An antibody Fv against a DUF6881 domain, mutation by mutation

The starting design is an antibody Fv modelled against a DUF6881 domain-containing protein from Enterobacterales. Every structure and binding effect here is computed, and none is measured.

Target: MKYIKVHWDHLFDDEPTELYSEIDDSRYEVRKVEVFSTGELIFSDQSTPKDISTLGELPIPSLNEINKDSQFKAIYIDADEFENVWIKAIKK

Starting design: VH: QVQLVQSGAEVKKPGASVKVSCKAFGYNISMSLMHWVRQAPGQGLEWVGWIRAIEGETNYAQKFQGRVTMTRDTSISTAYMELSRLRSDDTAVYYCARQSFTRLRLDIWGQGTMVTVSS VL: DIQMTQSPSSVSASVGDRVTIACRASESVYSLLNWYQQRPGKAPQLLIYAASILHSGVPSRFSGSGSGTDFTLTINSLQPEDFATYYCQQNFDLRSTFGGGTKLEIK

Co-folded model of the target and the binder:
């Protein structure tokens, strides 16, 4: 598994400002946490009903491609950083 | 501000091809799907297909399979739709529309490109 | 492909009226149903997504409801700017389909 953190610099009130993704070897998201400017956390995993799941339907692009857009800053993170955010999200 | 600006109106004869461009300002098209939707005069909206700009993957409505080709040039943040073997019933306004990054909605639309097919 | 049926095809109404527009999918799209407003001569604009969530800047007199196959758009207290054509759209399977549209006209 790989873990990705994306910071998204925008002024929308209905989009997250931080995205955390756990991706498989084919780069499909298997767990995700969206963080909003209000501090709200939305989480999804493979058991989440389709009508509320935020898991992407397509593979995550390379970080190089994501970072071409100056609105985004994407990095790989370790599993511990992801799990800390995940535990925070599921306890709400 | 985020916007999509399309190429100008086209007049074509039956049997010809048309290529419409859609240039994105204020974001990089690589991250999203670009949808193409058309509207014949006095009619409803009809989905043509989408392209995922980063790798060029496409998905076309069955009606257009074999006649439509969607491409992009990410270096100039521009998507293209080409429709071949034009018929009079292809006369329509053609829109590009961005799918939102995190949700399945079309949140930004181009101004539309009128394509007229007549003898 | 999933077919979307809108009804009615047109509605005549007065400023201040409450209008309800229906959309039916041929199979479940869960809550992944969007509504668009198109004023004459203009591109469509996103109004509601995920069946019930208002897009940024959309007035609270608009509301959406439904899940599965049956969806409604409701406009409370019509304003002059609301006379337009409304389209539902599913994009659940990334093979979008639109309803036939509902033209809302001034009575």

Binder residues carry H: or L: for the heavy or light chain, and target residues have no prefix. Numbering is sequential along each chain.

In CDR-H3, H:F101 rests on W8 and F72, while H:R103 and H:R105 form salt bridges with E34 and E15, respectively. CDR-H2 lies along L58, P59, P61 and E65, and CDR-H1 meets I66, D69, Q71 and F72. The light chain covers K50, D51 and E57. Each variant is built on and compared with the template, the best design so far.

1. For binding to the target, H:R52→L/L:L94→H is predicted to be strongly detrimental. In the template, H:R52 lies against L58 and P59 and hydrogen-bonds to the P59 backbone, while L:L94 rests on E57. A leucine side chain cannot make that bond, but the variant has no reliable placement, so the cause is uncertain.

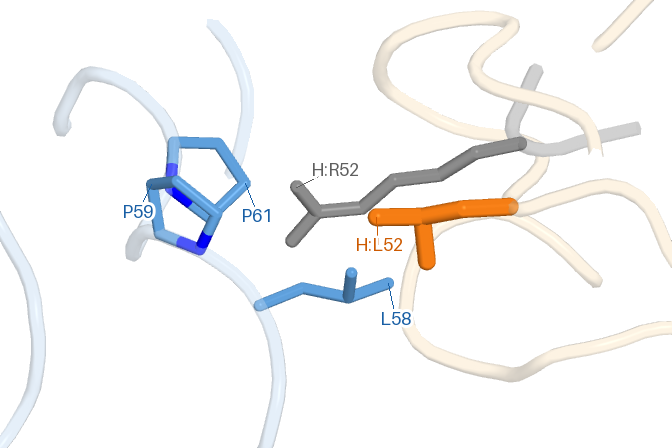
H:R52→L beside L58, P59 and P61, with the old side chain gray, the new one orange and target residues blue. In every panel, a dashed line is a polar contact in that particular model; some don't hold up in repeat predictions, and the text doesn't count them.

2. Variant H:R52→Y/H:R103→K/L:Y30→N behaves as a compromised binder in the model. Its position on the target is unresolved. Lysine keeps the charge that pairs with E34 but has less reach, asparagine offers K50 and D51 less surface, and tyrosine may miss the P59 backbone. Any of these could contribute.

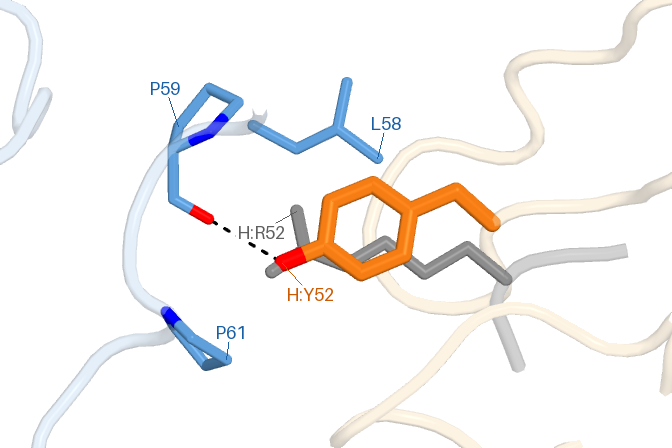
H:R52→Y beside target residues L58, P59 and P61.

3. The predicted affinity of H:E55→L/L:L33→F/L:N91→L is far higher than the template's. None of these positions steadily touches the target before or after, so the effect may be indirect, through loop support or less negative charge near an acidic surface. Elsewhere, H:R52 gains contact with P61, H:F101 with target L19 and L:S31 with D51, while H:G26 loses its backbone hydrogen bond to Q71. All three mutations carry forward.

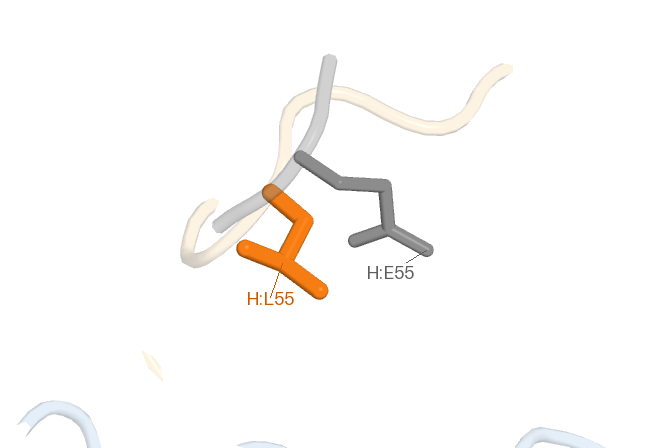
H:E55→L, with no target residue close enough to draw.

4. With H:T102→Y/H:R103→K in place, the binder is predicted to fall far below the template. H:T102 hydrogen-bonds to E15 and sits against P16, and H:R103 pairs with E34. A bulky ring may not fit threonine's place, though without a dependable complex the lysine remains a suspect too.

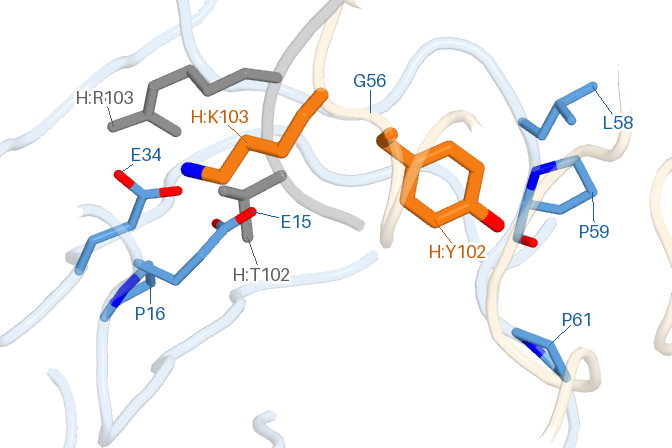
H:T102→Y/H:R103→K laid onto the template's pose, near target residues including E15, P16 and E34.

5. The modelled interaction of H:I54→K/H:S100→N/H:R103→T loses much of the template's strength. The mutations put a charge where isoleucine meets P61 and E65, alter a hydrogen-bond partner of E15, and remove the charge facing E34. The variant cannot be placed with confidence, and these possible costs cannot be separated.

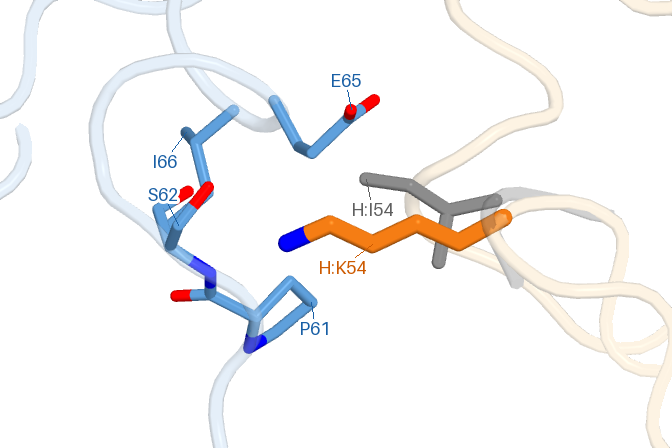
H:I54→K laid onto the template's pose, near target P61, S62, E65 and I66.

6. For predicted binding, H:R105→Y/L:S31→Y/L:S56→K is detrimental. L:K56 turns a hydrogen bond with D13 into salt bridges with D13 and D14. However, H:Y105 only grazes D14, where arginine bridges both D14 and E15, and L:Y31 touches D51 without the earlier backbone hydrogen bond. CDR-H1 gains contacts with F12, D69 and Q71, but H:M31 leaves I66, H:F101 leaves F72 and L:Y30 leaves K50. The gains apparently fail to cover the losses.

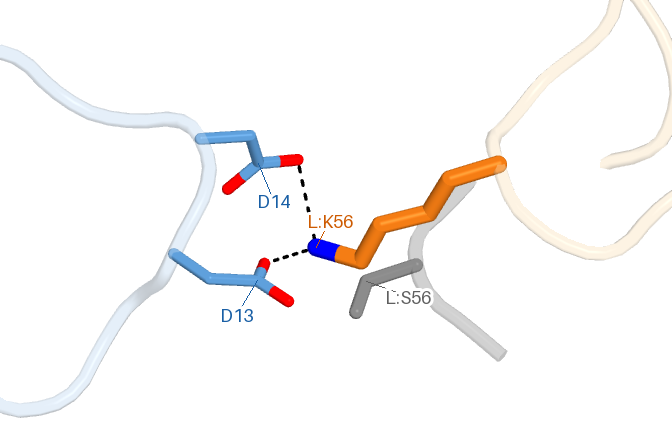
L:S56→K beside target D13 and D14.

7. Variant L:S31→R/L:H55→L behaves as a weaker binder in the prediction. L:R31 makes a salt bridge with D51, but the backbone hydrogen bond disappears and L:Y30 loses its own D51 contact. Position L:55 gives up a faint touch on D14. Close fit around D51 may matter more than an added charge pair.

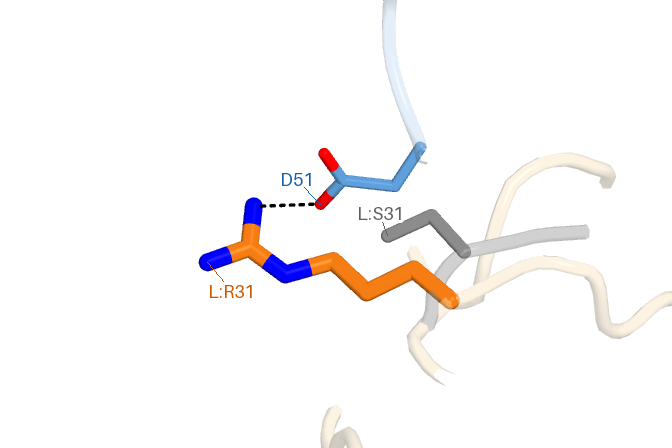
L:S31→R beside target D51.

8. The computed affinity of H:S100→H/L:L94→R is far lower than the template's. H:S100 hydrogen-bonds to E15, and L:L94 lies against E57 and L58. Both replacements are larger and could crowd these sites, but no trustworthy bound structure emerges to show it.

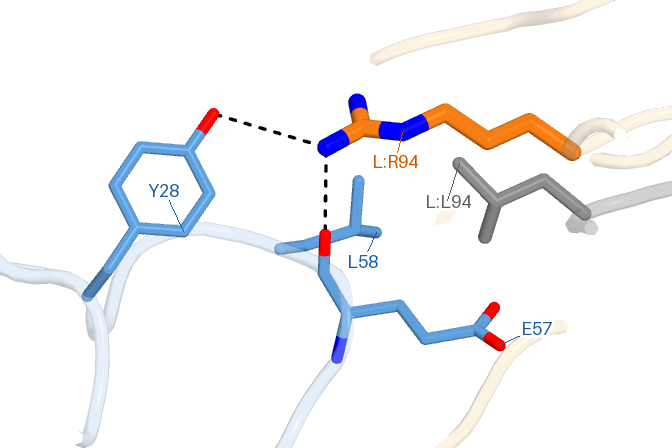
L:L94→R beside target Y28, E57 and L58.

9. With H:S30→Y/L:L94→R in place, the binder is expected to underperform the template by a wide margin. H:Y30 trades serine's hydrogen bond to D69 for bonds to E65 and packing against E65, K68 and D69. L:R94 still touches E57 and L58 and adds a bond to the E57 backbone. These contacts do not explain the drop, though the arginine shared with variant 8 invites suspicion.

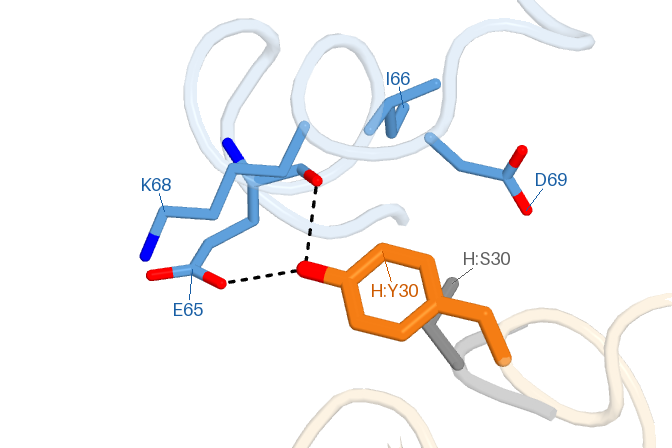
H:S30→Y beside target E65, I66, K68 and D69.

10. The modelled interaction of H:R98→A/L:Y30→W gains strength over the template. Alanine drops a marginal contact with F12, and tryptophan covers K50 and D51 as tyrosine does. Elsewhere, L:S31 adds a hydrogen bond to D51, H:S30 settles against D69, H:I54 replaces H:M31 on I66, and L:D93 no longer sits near the like-charged E57. These adjustments may account for the gain, and the pair enters the template.

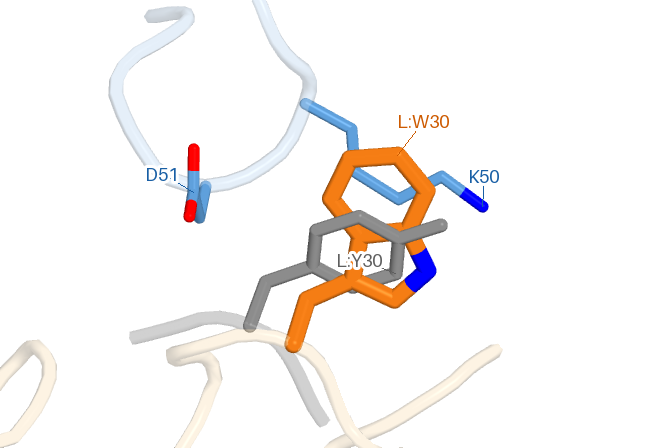
L:Y30→W beside target K50 and D51.

11. For binding to the target, H:Y27→H/L:L94→D is computed to be highly detrimental. Histidine offers F12 a smaller, more polar ring, and aspartate puts a negative charge where leucine meets E57 and L58. Poorer packing and repulsion are plausible, although the variant's binding geometry is unclear.

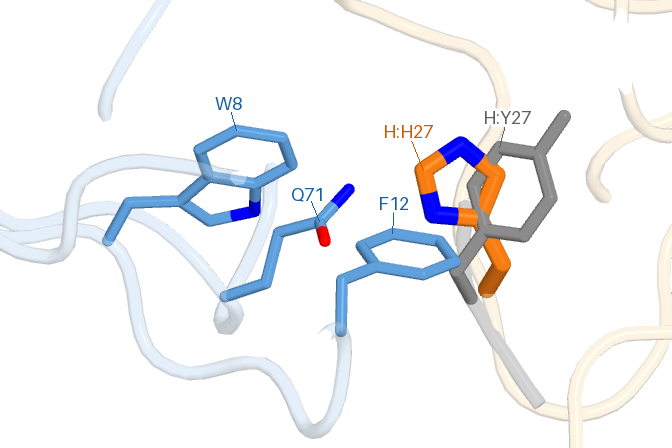
H:Y27→H laid onto the template's pose, near target W8, F12 and Q71.

12. Variant H:S30→R/H:W50→L behaves as a severely compromised binder in the model, with no convincing docked arrangement. In the template, H:S30 hydrogen-bonds to D69 and H:W50 just brushes L58. Together with variant 9, this suggests that large side chains suit H:30 poorly, though neither variant tests that alone.

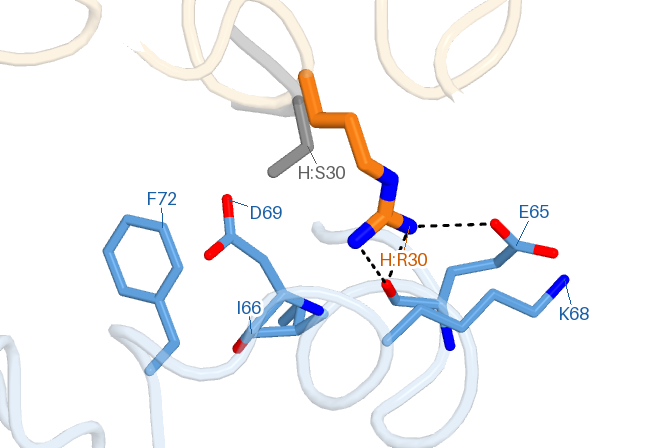
H:S30→R beside target E65, I66, K68, D69 and F72.

13. The predicted affinity of H:S32→D/H:A98→R is higher than the template's. Position H:32 makes no lasting contact in either form. Unlike alanine, the restored arginine reaches the target, now lying against F12 and forming a salt bridge with E15. H:T102 gains packing with E15 and H:L104 with E57, though H:D107 approaches the like-charged D14. The aspartate might help position the arginine, and both carry forward.

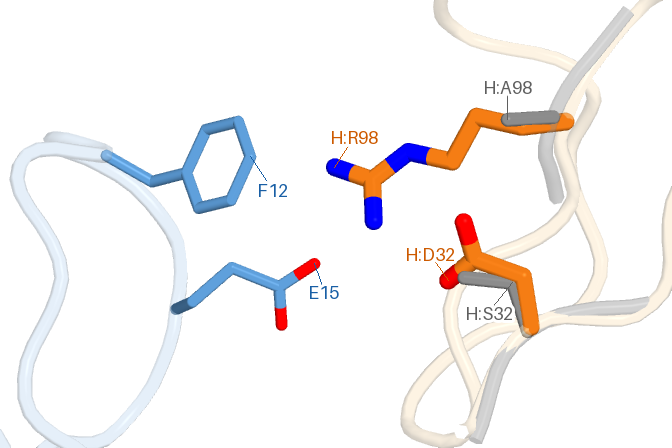
H:A98→R and H:S32→D with target F12 and E15.

14. With H:R52→Q/L:S31→Q in place, the binder is predicted to underperform the template. H:Q52 only skims L58, losing P61 and the bond to the P59 backbone. L:Q31 touches D51 without serine's hydrogen bonds. H:M31 also leaves P61, and H:L55 shifts from E65 to P61. Glutamine is polar, but its geometry seems unable to reproduce these bonds.

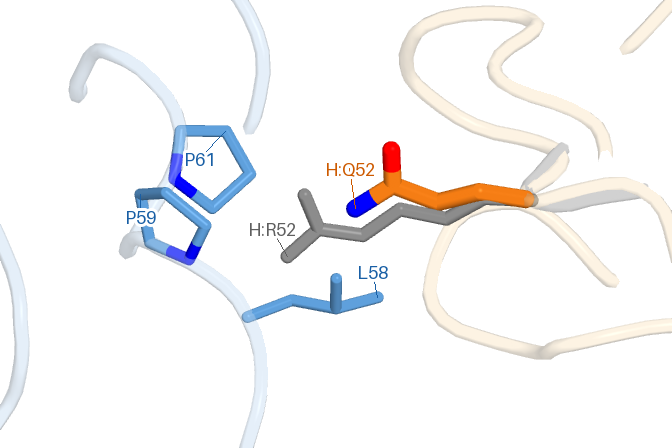
H:R52→Q beside target L58, P59 and P61.

15. The computed interaction of H:R52→Y/L:L94→Q loses strength against the template. H:Y52 keeps L58 but loses P61 and the P59 bond, while L:Q94 bonds to the E57 backbone and lets go of L58. H:L33 and H:W50 close in on L58, and H:L55 again moves from E65 to P61, apparently without making up the difference.

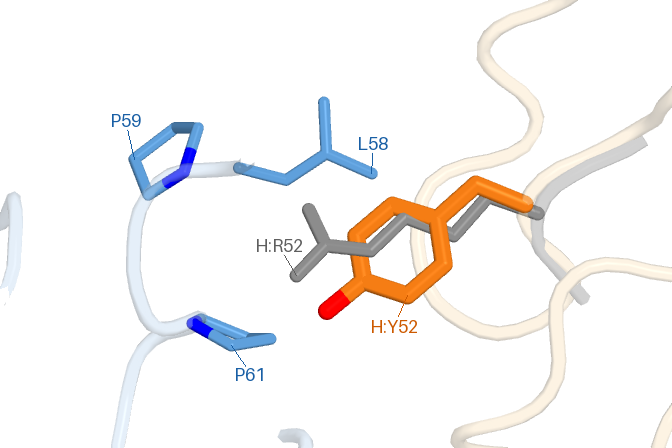
H:R52→Y with target L58, P59 and P61.

16. For predicted binding, L:W30→Y/L:S56→A is about neutral. Tyrosine keeps K50 but loses D51, and alanine gives up glancing contacts with D13 and D14. This suggests that either aromatic ring serves at L:30 and that L:S56 contributes little. The template stays unchanged.

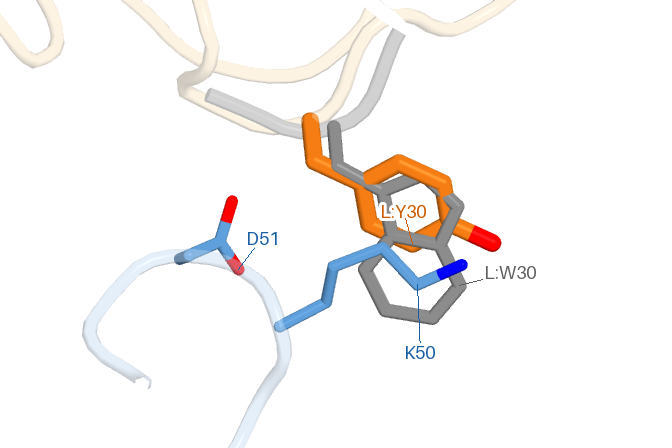
L:W30→Y beside target K50 and D51.

The best design overall is variant 13, predicted to bind far better than the start and modelled with a confident interface. Its net mutations are H:S32→D/H:E55→L/L:Y30→W/L:L33→F/L:N91→L.

Final design: VH: QVQLVQSGAEVKKPGASVKVSCKAFGYNISMDLMHWVRQAPGQGLEWVGWIRAILGETNYAQKFQGRVTMTRDTSISTAYMELSRLRSDDTAVYYCARQSFTRLRLDIWGQGTMVTVSS VL: DIQMTQSPSSVSASVGDRVTIACRASESVWSLFNWYQQRPGKAPQLLIYAASILHSGVPSRFSGSGSGTDFTLTINSLQPEDFATYYCQQLFDLRSTFGGGTKLEIK

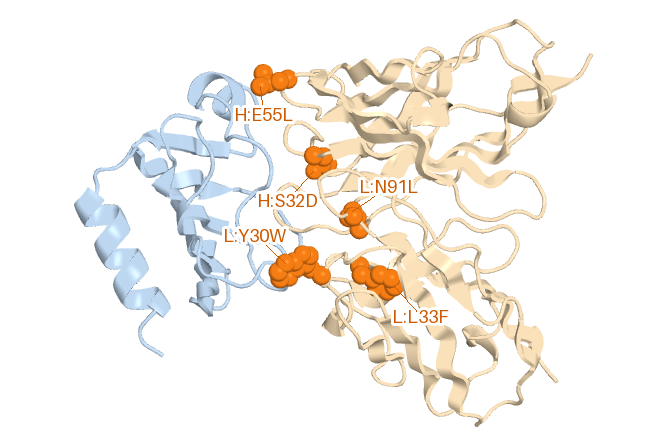
The final complex, with the target pale blue, the binder pale orange and side chains that differ from the start as orange spheres.

Against this target, the predictions favor an arginine-rich CDR-H3 facing the acidic residues: H:R98 and H:R105 at the D14–E15 loop, and H:R103 at E34. They favor nonpolar packing alongside it, with H:F101 on target W8, L19 and F72, H:Y27 on F12, H:I54 on P61 and I66, L:L94 on E57 and L58, and an aromatic L:30 over K50. H:R52 supplies both packing and a bond to the P59 backbone. Small hydroxyl side chains suit the close polar sites: H:S30 at D69, H:S100 and H:T102 at E15, and L:S31 at D51. The hydrophobic set H:L55, L:F33 and L:L91 is also favored despite little direct contact.

The predictions disfavor replacing H:R52, H:R103 or L:L94, and enlarging those small polar residues, even when new contacts appear. Because every variant combines mutations, each single-position preference remains an inference.